The target was C-terminal processing peptidase-3 from Asticcacaulis.

Target sequence: MMKSVYGAAAAAAFLTLAVPAFAECDAQQERMVGKAIADSVKADAESVSGPVRKAVVDLDRCEGGSSHFDTQFKVKAALANGKVVWVEGHARGVDDQIDSIQYRQASPELVALVRGTALASR

Starting nanobody, numbered sequentially rather than by an antibody scheme: EVQLLESGGGEVQPGGSLRLSCAASGFTFSDYFMSWYRQAPGKQREWVSTILPSGATNYAESVKGRFTISRDNAKNTLYLQMSSLRAEDTAVYYCATFRLNYRGLSIFWQRYWGQGTLVTVKP

This is the structural model for those sequences.
């Protein structure tokens, strides 16, 4: 089994190209990070919509190589009324602890709920 | 600058009650949702309750019937009245709000947190 140190070593040895400092997340890291992100996004969606069922996460360009991670993500979740919503964003952290999370886009219903217009009808 | 300052945490016996407060400043408090979250040791933060500008409320199933969220817009203050407390309610409780930010064509949700206040339910 090989640990990814190629990014760090390559960055230290060469000046002509930007070499990735990270390895791709392995399967265990993807599961751990995915759960952490899904749980965090579920909590945030619940804060604007009430109880949320089943959040499913998809990671994109998950970079790891140690306990640190840096990943793009998309989460889909079901609201209590059965409507499926989604958010897309970026997260960084260590192990299963998210240090930074940013939401770049979300389905129109979630945007409306953040603005407060949809929650008044429940 | 948005500031959220929680207070009112402490130790309490099972079945007891506690009232948390959150002083808010740096934004027009009455225009925004306010929420409570909590984080137990070793777990991710979880949503507890939300109150809308209109006064409408929602609760996580685990606290419904035991906790009451309220707000005083004149005082820019959010409250959480907790009763029938259990060991599993032990956590750091956070006051939170969201604001939308725009950057070009993208929408970013910016979440603001307080520092948290610790609630410990002891046997």
């Amino acid at each position: 089994m090989m640990k990814s140190v190629y990014g760090a070593a390559a960055a230290a040895a060469f000046l002509t190209l930007a070499v990735p400092a990270f390895a791709e997340c392995d399967a265990q890291q993807e599961r751990m990070v995915g759960k952490a992100i899904a749980d965090s996004v579920k909590a945030d969606a619940e804060s604007v919509s009430g109880p949320v069922r089943k959040a499913v996460v998809d990671l994109d360009r998950c970079e790891g190589g140690s306990s640190h991670f840096d990943t793009q993500f998309k989460v889909k979740a079901a609201l209590a009324n059965g409507k499926v919503v989604w958010v897309e964003g970026h997260a960084r952290g260590v192990d299963d602890q998210i240090d930074s999370i940013q939401y770049r886009q979300a389905s129109p219903e979630l945007v409306a709920l953040v603005r407060g217009t949809a929650l008044a009808s429940r | 600058e948005v500031q959220l300052l929680e207070s009112g945490g402490g130790e309490v016996q099972p079945g007891g009650s506690l009232r948390l407060s959150c002083a808010a400043s740096g934004f027009t408090f009455s225009d925004y949702f306010m929420s409570w979250y909590r984080q137990a040791p070793g777990k991710q933060r979880e949503w507890v309750s939300t109150i809308l500008p209109s006064g409408a409320t929602n609760y996580a199933e685990s606290v419904k019937g035991r906790f009451t969220i309220s707000r005083d817009n004149a005082k820019n203050t959010l409250y959480l009245q907790m009763s029938s407390l259990r060991a599993e309610d032990t956590a750091v409780y956070y006051c939170a709000t969201f604001r939308l930010n725009y950057r070009g064509l993208s929408i970013f949700w910016q979440r603001y947190w307080g520092q948290g206040t610790l609630v410990t339910v002891k046997p």

All structures and binding outcomes described here were predicted computationally, and none came from an assay.

With L100->I and Q110->D, both in CDR3, the binder was predicted to hold the target more firmly than the starting design did. L100 had rested against target V114 and R115, whereas I100 met V114 and A118. Position 110 made no stable contact as either residue. The pose shifted, bringing binder Y32, F33 and L52 against target L119, A118 and T117, respectively, and parting binder F108 from target R104. Isoleucine may have suited this helix better, although neither mutation was tested alone. This design became the template for further mutation.

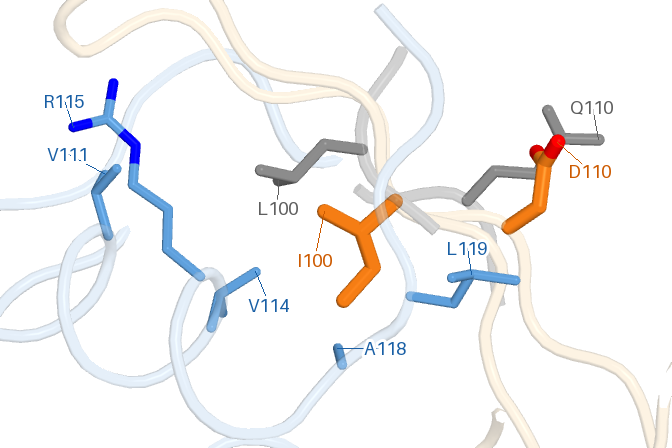
L100->I and Q110->D near target V114, R115 and A118, with old side chains in gray, new ones in orange and target residues in blue. These views use one predicted model apiece and draw its polar contacts as dashes; the text goes by what most predictions agree on, which may be fewer bonds.

Y32->V and F108->T on the binder raised predicted binding relative to the template. In CDR1, Y32 had leaned on target L119, while F108 in CDR3 had only grazed target Y103. Neither smaller replacement kept a lasting contact. Binder Y37 gained a hydrogen bond to the backbone of target A43, while the contacts of binder F33 with target A118 and binder L52 with target T117 lapsed. Both replaced rings appeared dispensable, and both mutations were carried forward.

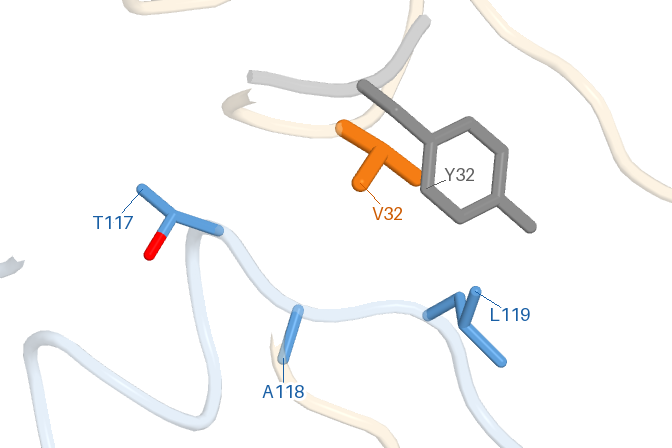
Y32->V beside target T117, A118 and L119.

The variant with I100->L and W109->R was expected to bind far less strongly than the template. I100 had touched target V114 and shared a backbone hydrogen bond with S121, and binder W109 had lain against target Y103 and V114. The variant could not be placed reliably, perhaps because a charged side chain replaced an indole on a largely nonpolar patch.

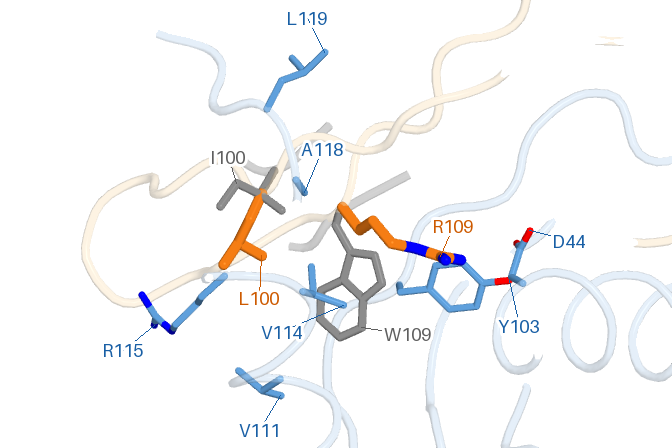
W109->R and I100->L, overlaid on the template's pose, near target Y103 and V114.

With L52->D in CDR2 and R99->K in CDR3, the modelled binder held the target much less firmly. L52 had brushed target T117, but aspartate found no steady partner. R99 had rested on target S121, whereas lysine only skimmed L119 and S121. These modest contact changes did not account for so large a loss.

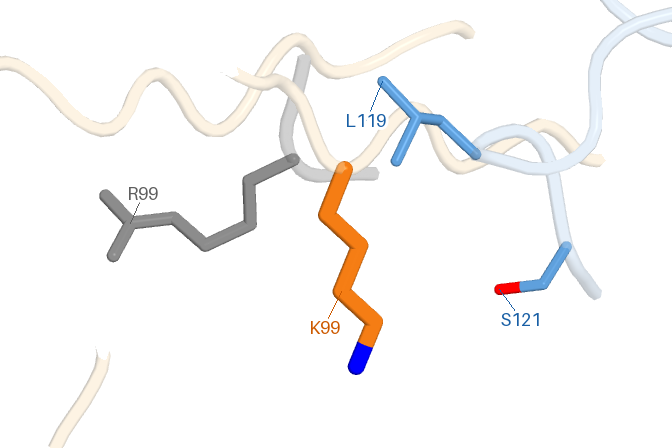
R99->K beside target L119 and S121.

F27->K in CDR1 and S106->A in CDR3 sent predicted binding sharply down from the template's level. Neither original residue had a persistent target contact, and no dependable complex emerged, so the contacts offered no explanation. F27 often supports the fold of CDR1 in nanobodies, a role that lysine might fill poorly.

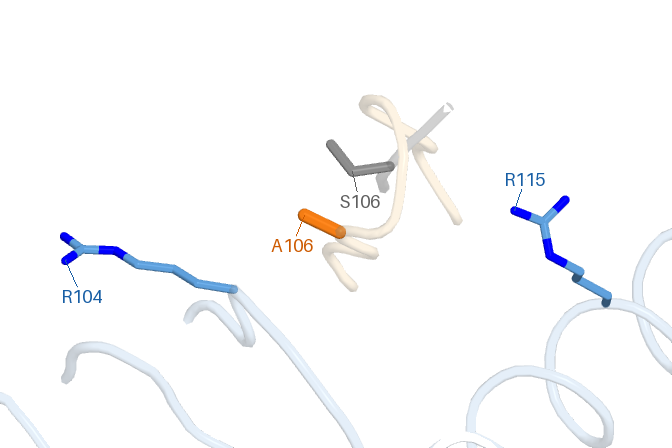
S106->A with target R104 and R115.

The F33->W and S35->G design probably bound far less strongly, according to the prediction. In the template's CDR1, F33 had sat against target V48 and T117, and S35 had lightly touched target S47. The variant's placement was uncertain. The larger ring may have crowded its site, or glycine may have loosened the backbone.

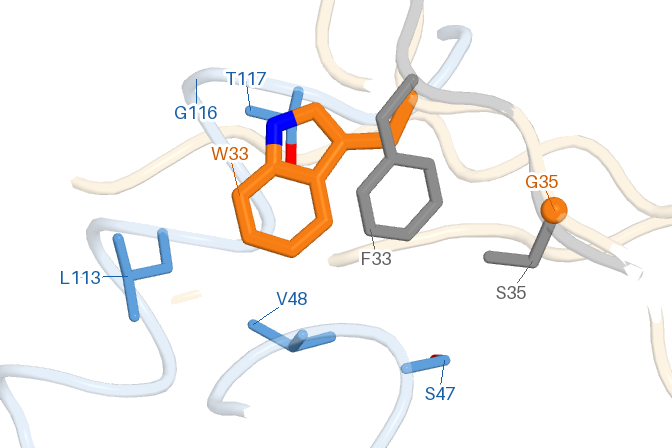
F33->W and S35->G, overlaid on the template's pose, near target S47, V48 and T117.

With S35->G and T50->A, the binder's computed hold on the target was much weaker. T50 in CDR2 had hydrogen-bonded to the backbone of target S47, which binder S35 also approached. No trustworthy pose was obtained. Alanine lacks threonine's hydroxyl, a plausible cause, but S35->G was shared with the preceding design and could have contributed to both losses.

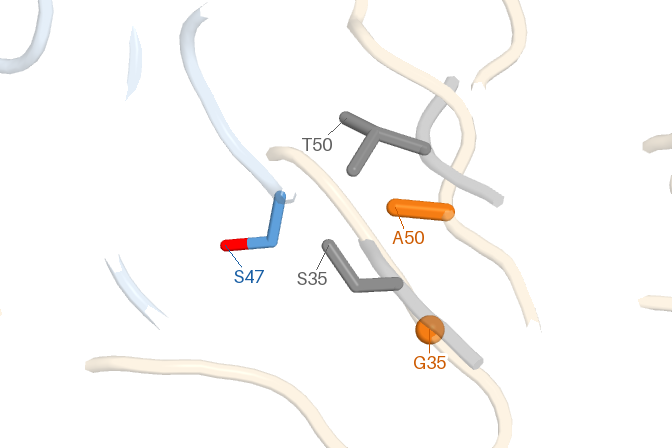
T50->A and S35->G beside target S47.

Y102->V alone moved predicted binding up relative to the template. The CDR3 tyrosine had lain against target R115, whereas valine met target V111, one helical turn away. Binder F33 gained contacts with target S47 and A118, and binder T50 settled against target S47. A compact nonpolar side chain apparently matched V111 and may have let the other loops sit closer. This design became the template.

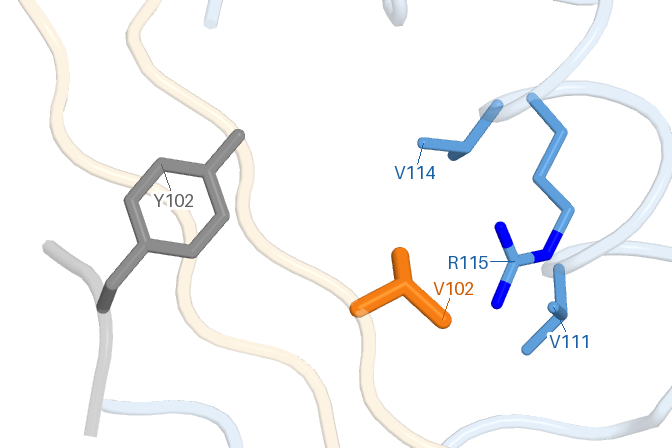
Y102->V near target V111, V114 and R115, with the earlier binder overlaid on the new pose.

The variant carrying V32->Q and F33->V was predicted to bind much less strongly than this template. Position 32 exchanged a glancing contact with target S121 for one with L119. Binder F33 had spanned target S47, V48, T117 and A118, but valine reached only T117. It was probably too short to bridge the two helices, and a new contact between binder F98 and target S47 did not offset the paired mutations.

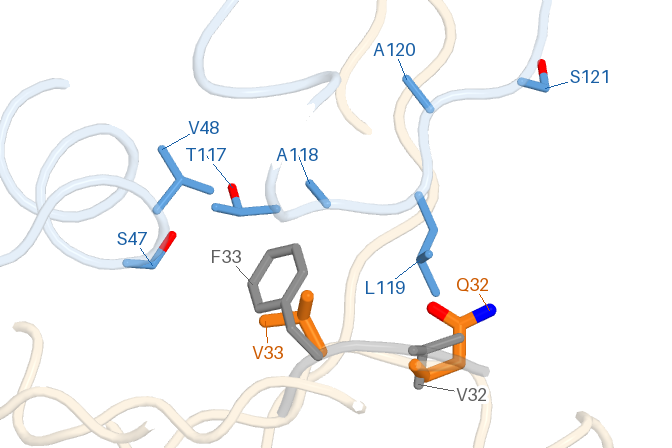
F33->V and V32->Q near target S47, V48, T117, A118 and L119.

With F98->K and I107->E in CDR3, the binder was expected to grip the target far less firmly. F98 had made marginal contact with target D44 and S47. I107 had formed a backbone hydrogen bond with target R104 and rested against Q105 and A106. The variant lacked a credible pose, suggesting that at least one of these nonpolar positions tolerated the new charge poorly.

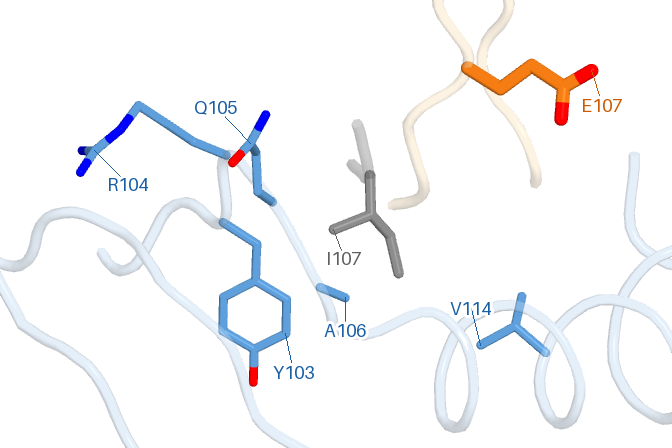
I107->E, overlaid on the template's pose, beside target R104, Q105 and A106.

R99->L and W109->F on the binder lowered computed binding steeply. R99 had only grazed target R122, whereas W109 had nestled among target D44, V48, Y103 and V114. The new complex could not be modelled with confidence. Phenylalanine may have been too small to fill the tryptophan's site, although an effect of R99->L could not be excluded.

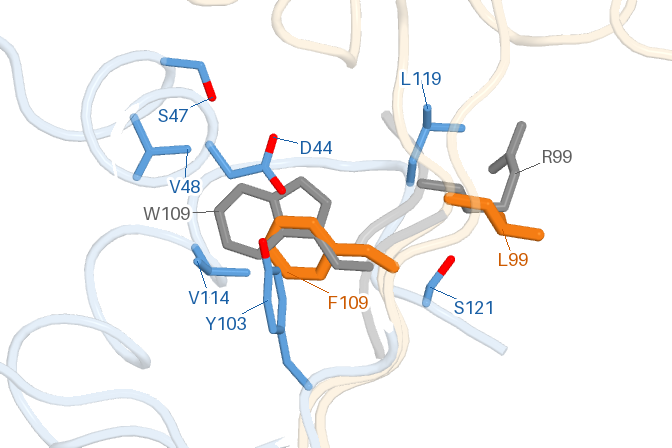
W109->F and R99->L with target D44, V48, Y103, V114 and S121.

The V32->Y and W109->P design was modelled as binding far less strongly. V32 had scarcely reached target S121, and the variant had no well-defined position on the target. Tyrosine had been compatible with a bound pose in earlier designs, so proline was the likelier cause: it removed the ring that met target Y103 and V114 and may have distorted CDR3.

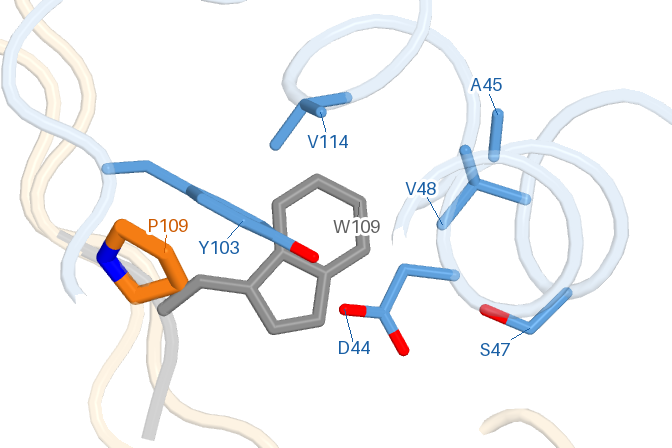
W109->P among target D44, V48, Y103 and V114.

With D31->N in CDR1 and R111->E in CDR3, the predicted hold on the target was much looser. D31 had only brushed target S121. R111, however, had formed a salt bridge with target D44 and hydrogen bonds to target Y103 and the I101 backbone. No reliable pose remained, consistent with repulsion between the new glutamate and D44.

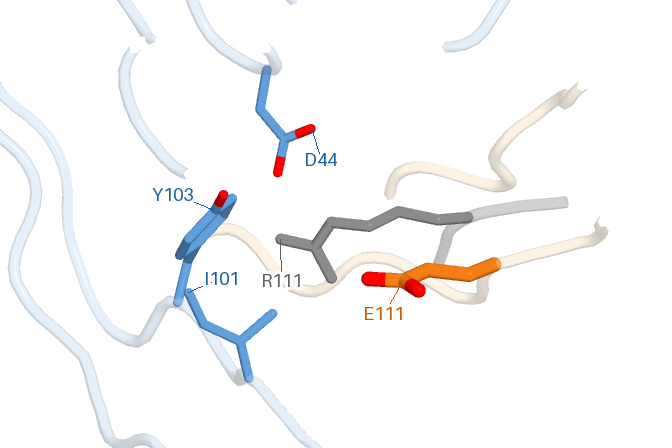
R111->E near target D44, I101 and Y103.

R111->N by itself brought predicted binding far below that of the template. Asparagine hydrogen-bonded to target D44, but the salt bridge and the bonds to I101 and Y103 were gone. Binder F27 and V32 gained contact with target L119 and binder Y37 bonded to target D44, while binder T50 lost its packing against target S47. A short, neutral polar group evidently could not replace arginine's reach and charge.

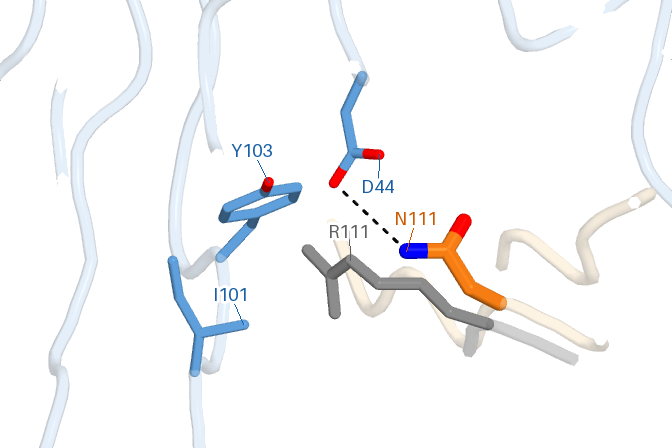
R111->N near target D44, I101 and Y103.

The R111->V variant was expected to bind much less strongly as well. Valine could reproduce none of arginine's side-chain bonds to target D44, I101 and Y103, and no convincing complex was found. This supported the inference that the site preferred a long, positively charged hydrogen-bond donor.

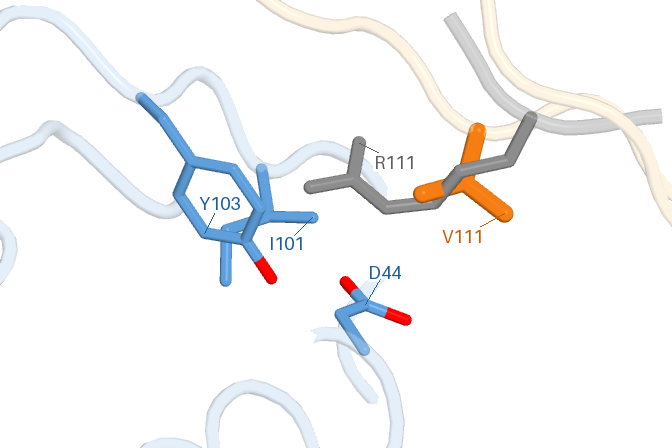
R111->V near target D44, I101 and Y103.

With I100->L and V102->I, the binder was computed to hold the target far less firmly. Leucine kept the contact with target V114 but lost A118, and position 102 moved from target V111 to R115. Binder V32 gained target L119, but binder T50 no longer packed against target S47, and binder R111 lost its bond to the target I101 backbone. Even conservative changes in shape seemed able to unsettle distant contacts.

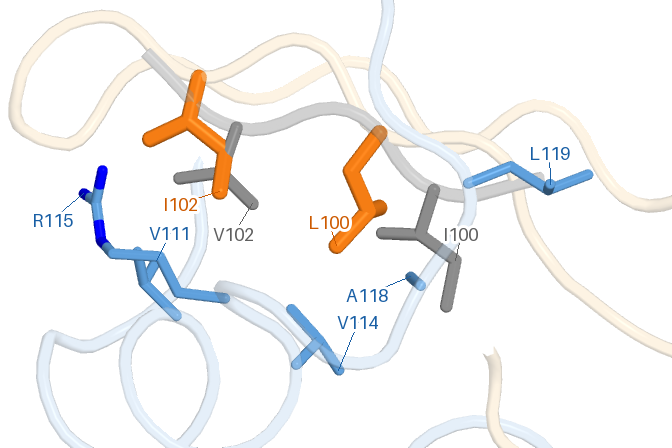
I100->L and V102->I along target V111, V114, R115 and A118.

The best design overall was the template that combined Y32->V, L100->I, Y102->V, F108->T and Q110->D. It was predicted to bind far more strongly than the starting nanobody, and its interface was modelled with confidence.

Its sequence: EVQLLESGGGEVQPGGSLRLSCAASGFTFSDVFMSWYRQAPGKQREWVSTILPSGATNYAESVKGRFTISRDNAKNTLYLQMSSLRAEDTAVYYCATFRINVRGLSITWDRYWGQGTLVTVKP

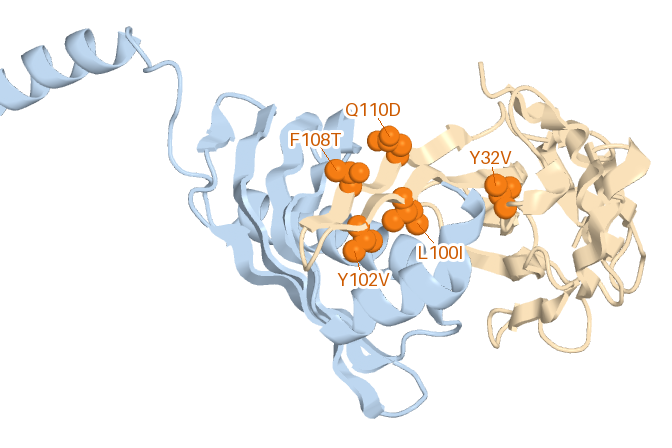
The whole final complex, with the target in pale blue, the binder in pale orange and side chains differing from the start as orange spheres.

Taken together, the predictions favored a binder with arginine at 111 to engage target D44, I101 and Y103, tryptophan at 109 to cover target V48, Y103 and V114, and phenylalanine at 33 to bridge the target helices bearing V48 and T117. They also favored beta-branched nonpolar side chains, I100 and V102, against target V111, V114 and A118. Only the preferences at 102 and 111 rested on single mutations.

Around this core, the favored design used T50 and framework Y37 and Q44 to hydrogen-bond to the target backbone at S47, A43 and D96, respectively. Binder W47 covered target E46, S47, G50 and P51, while binder L105 and I107 paired backbone to backbone with target A106 and R104. Aromatic rings were not needed at binder positions 32 and 108. The predictions argued against replacing R111, resizing the rings at 33 and 109, or removing the hydroxyls at 35 and 50 together, and every design that put a charge in place of a nonpolar binder residue fared much worse.